Scientist: The target is small ribosomal subunit protein bS6 from Deferribacterales: MRVYETLFIVKPDLSQEDANKVFEQFKELIVKHNGKILHEEVWGKKTLAYKIQKFSEGYYFLINFEAEADFPKELERRFRLNESVIRFIVIKIDGKKFKLRNQPKKEETTPEEPKETVEEAKNEE

The starting binder is a nanobody, numbered sequentially along its chain: EVQLVESGGGLVQPGGSLRLSCAASRFSVSRALMYWVRQAPGKGLEWVSEIISYGGLTKYPDSVKGRFTISRDNAKNTLYLQMNSLRPEDTAVYYCAAMILIRGEPGGSVAENYRGQGTLVTVSS

Structure prediction before any mutation:
């Protein structure tokens, strides 16, 4: 099991409710492939850096998860097949730094910034 | 900090081929969503290719599908765009671009978009 982060963007012409259903679909996909959801964020509708399929905005969703090493390729394949997903990225992250940084206490502690886990960016492997 | 430097643009006749290169620094191309966008005279930015970190999946809009091929060399930290069967409407400044997840808060990340200075491709008799 390794720790990953995915950010994906859903077409803006869906309702928030329908965009959330796409988000739930991908969370279910991760769990069905023996993954574990560690953290999730809904960033809402945001402006894109450039137009994609004539869209200038999209719904941004972020998931941190544990999964088998062969799952990220399947996740990317499933993102590509979903017509509602217009962009995505999946990266492997340092599981030790993630767990220290995101040790859950309550939802309201998610925006809390412990000094040692603030982004002194070690996003390389 | 993050730098993207394009090269390989120039004048080419219709039906010709050209290969663009993009040297990246301060991040690994294998850990980012890498893509090419272009800007034709008097037009906005148009996405023309992307390559995904896992699996190496590629996407193209219909306007270039079958003619353009994106690739990367992780050892050289370089992104490429092979352009074949070029047409006058492909005339544009081509930009190398990246979306990178940068951890900015506890439990989450921010998406940062970077774009190089561009390289001019002119397709003309």
């Amino acid at each position: 099991m390794r720790v990953y982060e995915t950010l994906f963007i859903v077409k803006p012409d869906l309702s928030q409710e329908d965009a959330n259903k796409v988000f739930e679909q991908f969370k279910e996909l991760i769990v069905k492939h023996n993954g574990k959801i560690l953290h999730e964020e809904v960033w809402g509708k945001k402006t894109l850096a450039y137009k994609i399929q004539k869209f200038s905005e999209g719904y941004y969703f972020l998931i941190n998860f544990e999964a088998e090493a062969d799952f990220p390729k399947e996740l990317e394949r499933r993102f590509r097949l979903n017509e509602s997903v217009i962009r995505f990225i999946v990266i492997k992250i340092d599981g030790k730094k993630f767990k220290l940084r995101n040790q859950p206490k309550k939802e309201e502690t998610t925006p809390e910034e412990p000094k040692e886990t603030v982004e002194e960016a070690k996003n390389e492997e | 900090e993050v730098q993207l430097v394009e090269s390989g643009g120039g004048l080419v006749q219709p039906g010709g081929s050209l290969r663009l290169s993009c040297a990246a620094s301060r991040f690994s191309v294998s850990r980012a969503l890498m893509y090419w966008v272009r800007q034709a005279p008097g037009k906005g930015l148009e996405w023309v290719s992307e390559i995904i970190s896992y699996g190496g999946l590629t996407k193209y809009p219909d306007s270039v599908k079958g003619r353009f091929t994106i690739s990367r060399d992780n050892a050289k930290n370089t992104l490429y765009l092979q352009m074949n069967s070029l047409r006058p409407e492909d005339t544009a400044v081509y930009y190398c671009a990246a979306m990178i997840l940068i951890r900015g808060e506890p439990g989450g990340s921010v998406a940062e978009n970077y774009r190089g200075q561009g390289t001019l491709v002119t397709v003309s008799s």

Where does it sit?

Colleague: It covers the target's strand residues E5, L7 and R87 through K92, the helical E76 and R80, and the loop at A49 and Y50. All structures and binding effects here are computed, with no experimental test.

Scientist: The first trial pairs F27T in CDR1 with E50K in CDR2. F27 has no steady contact, while E50 forms a salt bridge with target R87. Is this variant predicted to lose grip?

Colleague: Yes, its predicted grip loosens greatly, and no reliable pose emerges. Lysine probably turns attraction to R87 into repulsion, though F27T may contribute.

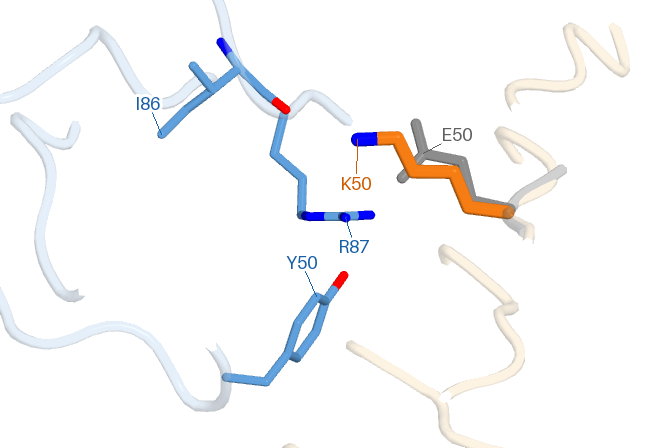
E50K overlaid on the earlier pose, with the old side chain gray, the new one orange and target Y50, I86 and R87 blue. Here and below, any dashes link polar atoms that lie close in one sampled model; a bond that most other predictions lack is treated as absent in the text.

Scientist: Back on the starting design, L57 rests on target R80, M99 packs against target L7 and I89, and P106 grazes target R101. Do L57D, M99E and P106H bring stronger modelled binding?

Colleague: No, predicted binding weakens, and the pose is uncertain. One plausible cost is putting glutamate's charge against a hydrophobic patch.

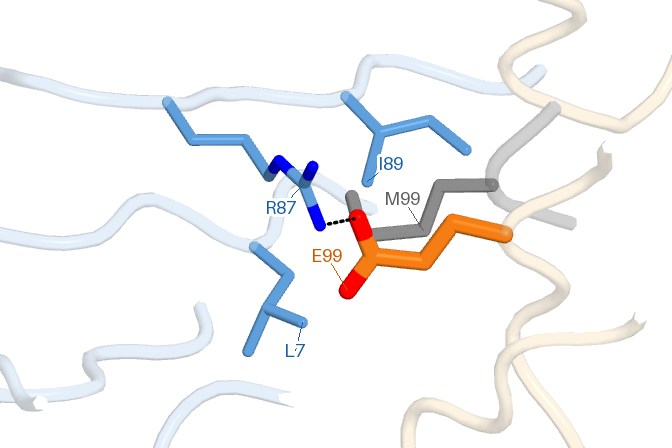
M99E beside target L7, R87 and I89.

Scientist: Do E50A and S53T compromise recognition? E50 has that bridge to target R87, and S53 hydrogen-bonds to the backbone of target V90.

Colleague: Yes, modelled recognition suffers badly, leaving no dependable pose. Alanine cannot make the bridge, and threonine's extra methyl may crowd the backbone contact. Either could be responsible.

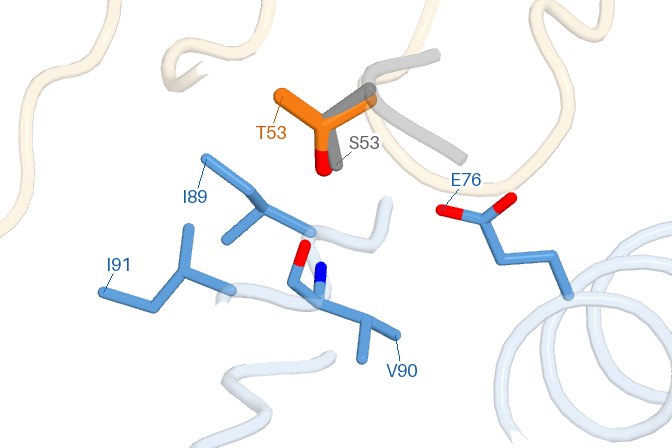
S53T overlaid on the earlier pose, near target E76 and V90.

Scientist: Take Y54L, T58W and G108K. Y54 touches target Y4, P72, E76, V90 and I91, T58's backbone bonds to target R80, and G108 brushes target E41 and R101. Would you expect a looser hold?

Colleague: No, the predicted hold is about the same, so the starting design stays. The pose shifts, with L54 touching Y4 and I91, W58 keeping the backbone bond, and K108 grazing E41. Binder R31, L57 and R103 lose interactions, so the contacts don't explain the tie.

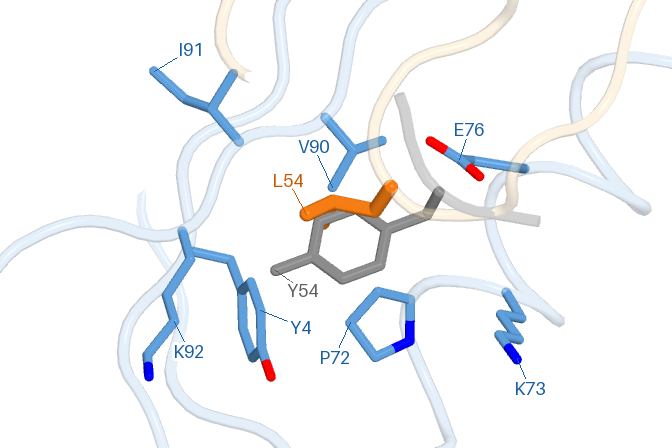
Y54L among target Y4, P72, E76, V90 and I91.

Scientist: Besides its packing, Y54 bonds to target E76 through its backbone. R103 in CDR3 bridges to target E5 but lies against the target's positive R101. Do Y54E and R103K sacrifice predicted binding strength?

Colleague: Yes, computed strength falls. The new contacts are unclear, but glutamate may be repelled by E76, and lysine may reach E5 less well.

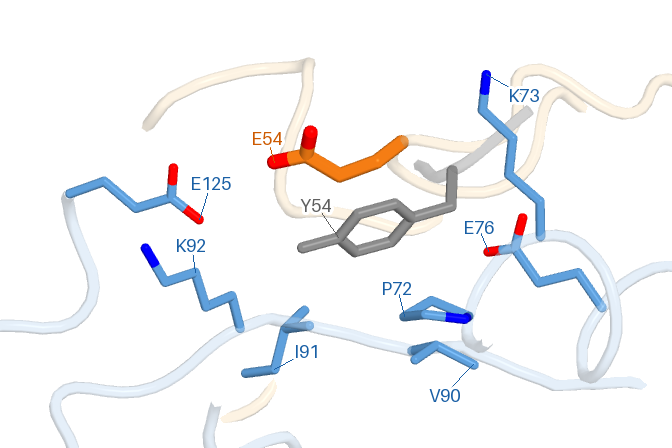
Y54E overlaid on the earlier pose, near target P72, E76 and V90.

Scientist: Would you expect a variant with S28R, L101F and G107R to lose grip? S28 has no regular partner, L101 nestles among target E5, L7, I89 and I91, and G107 skims target H39, E41, R101 and N102.

Colleague: Yes, its grip is predicted to loosen, with no trustworthy placement. Phenylalanine may fit leucine's space poorly, although the arginines could also matter.

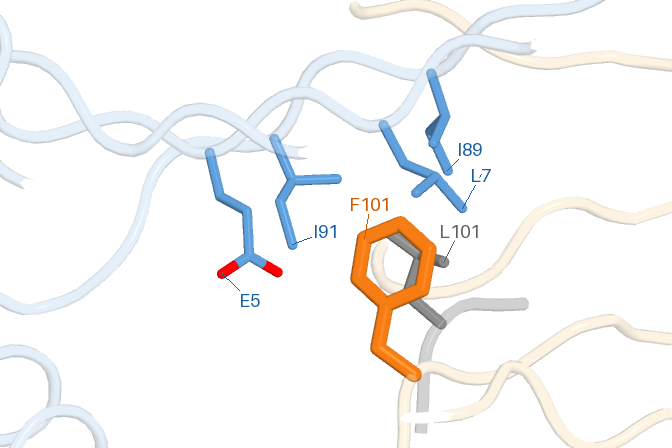
L101F among target E5, L7, I89 and I91.

Scientist: L33 in CDR1 lies against target R87 and I89, and L57 against target R80. Do L33Y and L57R strengthen predicted binding?

Colleague: No, modelled binding weakens, and the pose is unresolved. Tyrosine might be too bulky against the strand, or arginine might repel R80.

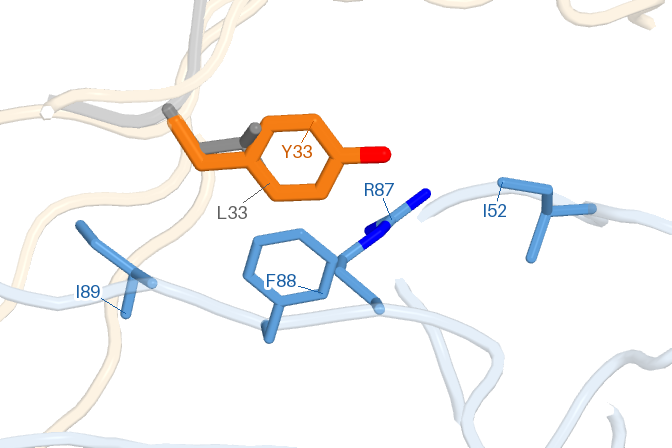
L33Y beside target R87, F88 and I89.

Scientist: What about S53H, Y54K and R103N? The old residues supply the bond to target V90, the packing around target E76 and the bridge to target E5. Is recognition compromised?

Colleague: Yes, severely in the prediction, with no clear pose. Histidine may not fit where serine approaches the target's backbone, but the loss of the ring and the salt bridge could count too.

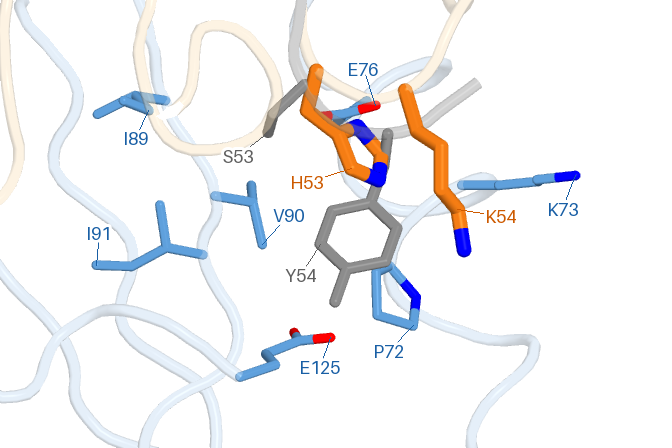
Y54K and S53H overlaid on the earlier pose, near target K73, E76 and V90.

Scientist: Would you expect R103H and S109T to loosen the hold? Both old residues engage target E5, R103 by its salt bridge and S109 by a hydrogen bond.

Colleague: No, the predicted hold tightens, making this the best design so far. H103 hydrogen-bonds to target E5 and R101, while T109 meets target W43 and L62 and also bonds to R101. Mostly neutral histidine probably relieves the repulsion from R101, and threonine's methyl may add packing. Both edits carry forward.

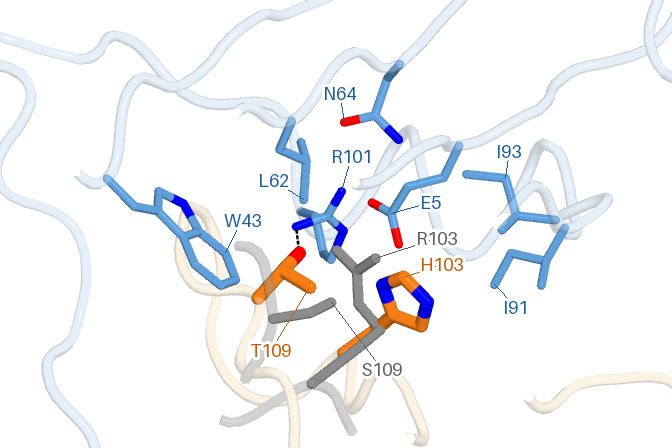
R103H and S109T with target E5, W43, L62 and R101.

Scientist: In that design, P106 lightly touches target R101 and Q103, and N113 rests on target A49. Do P106S and N113D, both in CDR3, sacrifice predicted strength?

Colleague: No, computed strength improves, and both edits are kept. S106 has no lasting contact, while D113 stays on A49 and gains a salt bridge with target R87. That pairing may help, though replacing proline could also relax the loop.

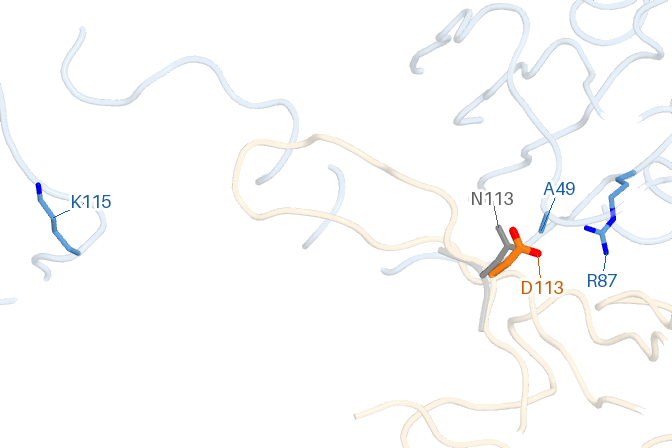
N113D beside target A49 and R87.

Scientist: R31 in CDR1 bonds to the backbone of target K92, and L101 sits against target E5, L7, I89 and I91. Is adding R31L and L101H predicted to cost grip?

Colleague: Yes, the expected grip is far looser, and the binder can't be placed reliably. Leucine lacks arginine's hydrogen-bonding side chain, and polar histidine probably suits the largely hydrophobic patch poorly.

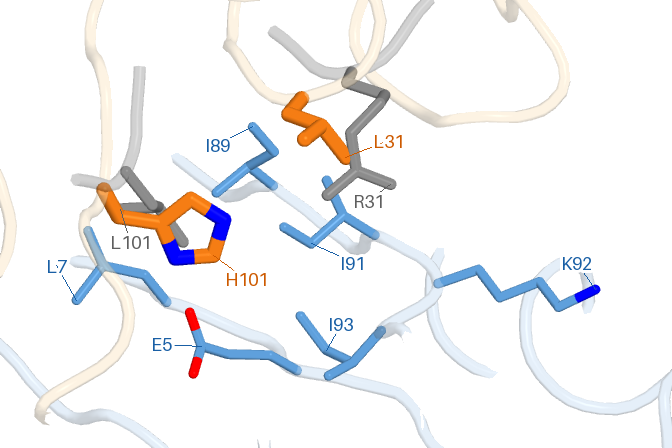
L101H and R31L with target L7, I89, I91 and K92.

Scientist: Do Y54V, H103R and G108S give stronger predicted binding than that of the best design so far? There, Y54 touches target P72, E76, V90 and I91 and bonds to target K92's backbone. H103 bonds to target E5, and G108 has no steady partner.

Colleague: No, predicted binding weakens. V54 keeps E76 and V90 but loses the rest, and S108 makes no stable contact. R103 regains the E5 bridge and touches target F98, and binder T109 gains a bond to E5. Restoring arginine may be the cost, but this trial doesn't isolate it.

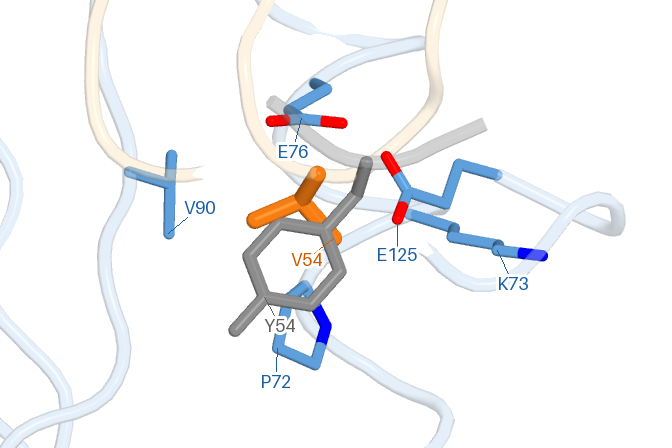
Y54V near target P72, E76 and V90, with the old binder overlaid on the new pose.

Scientist: Suppose Y54V and G108S come with I52S instead, leaving H103 alone. I52 packs against target E76 and F88. Does that compromise recognition?

Colleague: No, predicted recognition improves greatly, and all three edits carry forward. S52 hydrogen-bonds to E76 while still touching F88. V54 meets target P72, K73, E76 and V90, binder L57 gains contact with E76, and S108 remains unengaged. A small hydroxyl probably suits E76's carboxylate better than isoleucine does. Still, this variant differs from the previous one at both 52 and 103, so serine can't take sole credit.

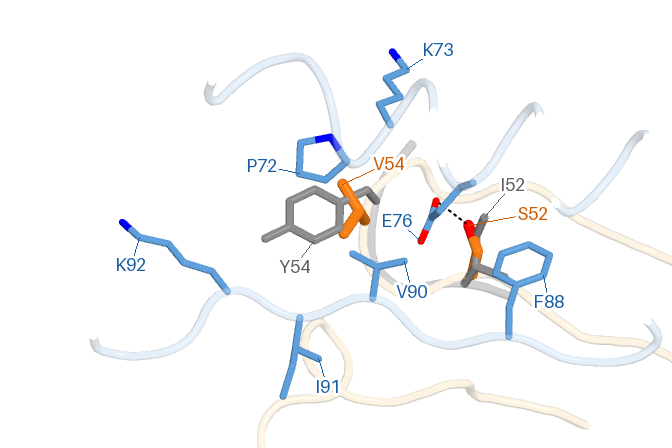
Y54V and I52S with target P72, K73, E76, F88 and V90.

Scientist: Now R31 touches target I91 as well as K92, L101 occupies its usual patch, and D113 rests on target A49. Would you expect R31V, L101Y and D113Y to loosen the hold?

Colleague: Yes, the modelled hold loosens sharply. Without a credible pose, I can only suggest crowding by the tyrosines or loss of the bond to K92.

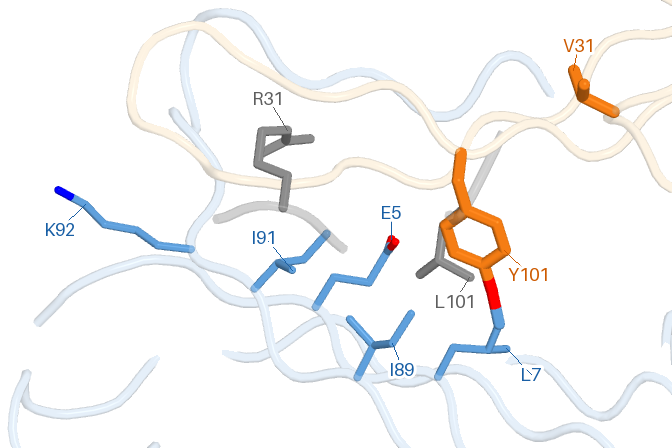
L101Y and R31V with target L7, I89, I91 and K92.

Scientist: Do L101V and D113K sacrifice computed strength? They replace the same leucine on target E5, L7, I89 and I91, and the aspartate on target A49.

Colleague: Yes, a great deal of predicted strength goes. V101 reaches only L7, and K113 has no steady contact. Valine is probably too short to fill the space, and lysine may be unwelcome near target R87.

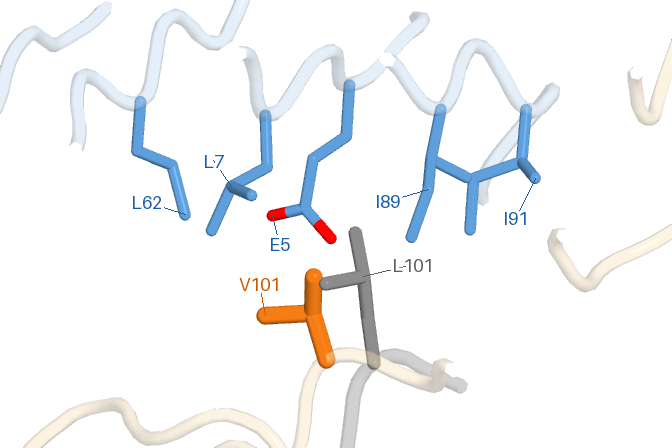
L101V among target E5, L7, I89 and I91.

Scientist: If L101Y were paired with H103Q, would you expect the binder to lose grip? L101 fills that patch, and H103 bonds to target E5 and R101.

Colleague: Yes, the computed grip is much looser. Y101 keeps leucine's partners and even bonds to target L7's backbone, but Q103 only grazes the target. Despite some gains elsewhere, binder E50 loses its bridge to target R87, and binder T109 leaves target W43. The larger ring may displace the binder, or glutamine may be a poor substitute for histidine.

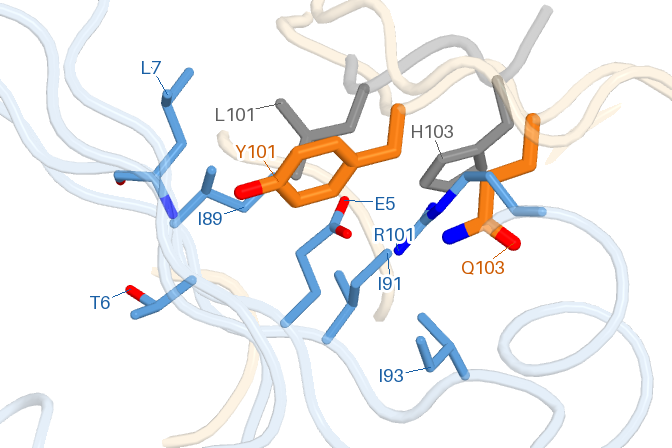
L101Y and H103Q with target E5, L7, I89, I91 and R101.

Scientist: In CDR2, S53 bonds to target E76 and V90, G56 brushes E76, and L57 lies on target E76 and R80. Do S53Y, G56F and L57F bring stronger modelled binding?

Colleague: No, predicted binding is far weaker. Y53 meets target V90, I91 and K92, F56 touches target K73, and F57 spreads along the helix. But the bonds from binder positions 53 and 54 to E76 disappear, suggesting that extra aromatic packing doesn't make up for that polar network.

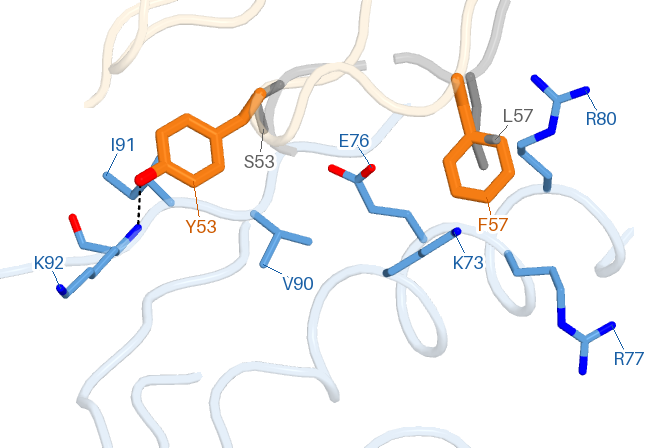
S53Y and L57F with target K73, E76, R80 and V90.

Scientist: A32 in CDR1 just reaches target I89, and K59 in CDR2 lies against target R80. Do A32M and K59Y compromise recognition?

Colleague: Yes, modelled recognition declines. Both new residues keep the old contacts, binder V54 loses target K73, and other contacts appear elsewhere. Those changes don't clearly explain the decline.

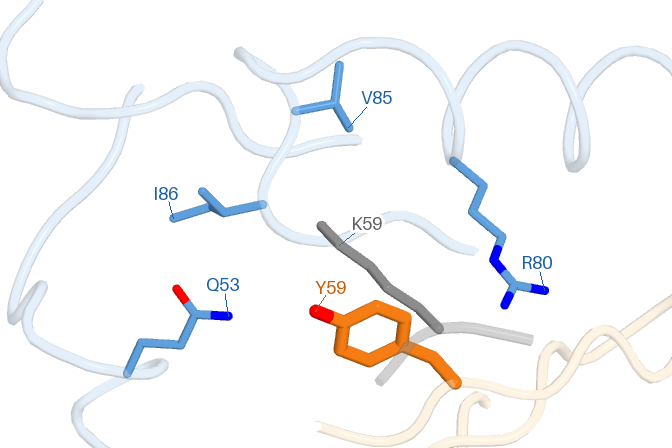
K59Y near target Q53, R80, V85 and I86.

Scientist: Which design ranks best overall?

Colleague: The one carrying I52S, Y54V, R103H, P106S, G108S, S109T and N113D. It is predicted to bind far better than the start, with a confidently modelled interface: EVQLVESGGGLVQPGGSLRLSCAASRFSVSRALMYWVRQAPGKGLEWVSEISSVGGLTKYPDSVKGRFTISRDNAKNTLYLQMNSLRPEDTAVYYCAAMILIHGESGSTVAEDYRGQGTLVTVSS

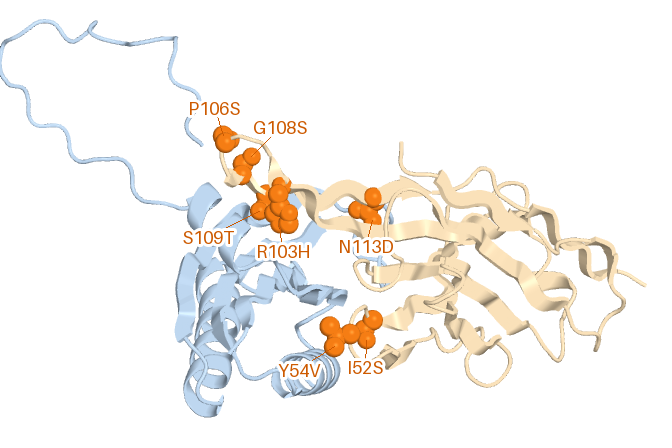
The whole final complex, with the target pale blue, the binder pale orange and side chains that differ from the start as orange spheres.

Scientist: So what does this target want from a binder?

Colleague: The predictions favor a compact CDR2 that surrounds target E76 with hydrogen bonds, using serines at 52 and 53 and the backbone of V54 and G55. Binder L57, T58 and K59 meet target R80, and binder R31 bonds to target K92's backbone. Near target R87, they favor acidic residues: E50 for its salt bridge and perhaps D113, although its own bridge is absent from the final model.

In CDR3, they favor aliphatic M99 and L101 over the patch formed by target L7, I89 and I91, histidine at 103 between target E5 and R101, and threonine at 109 against target W43 and L62.

Because the edits come in groups, each preference is an inference. With that caution, the predictions argue against removing E50, enlarging S53, putting charge at binder positions 54, 57 or 99, or swapping L101 for something shorter, polar or aromatic.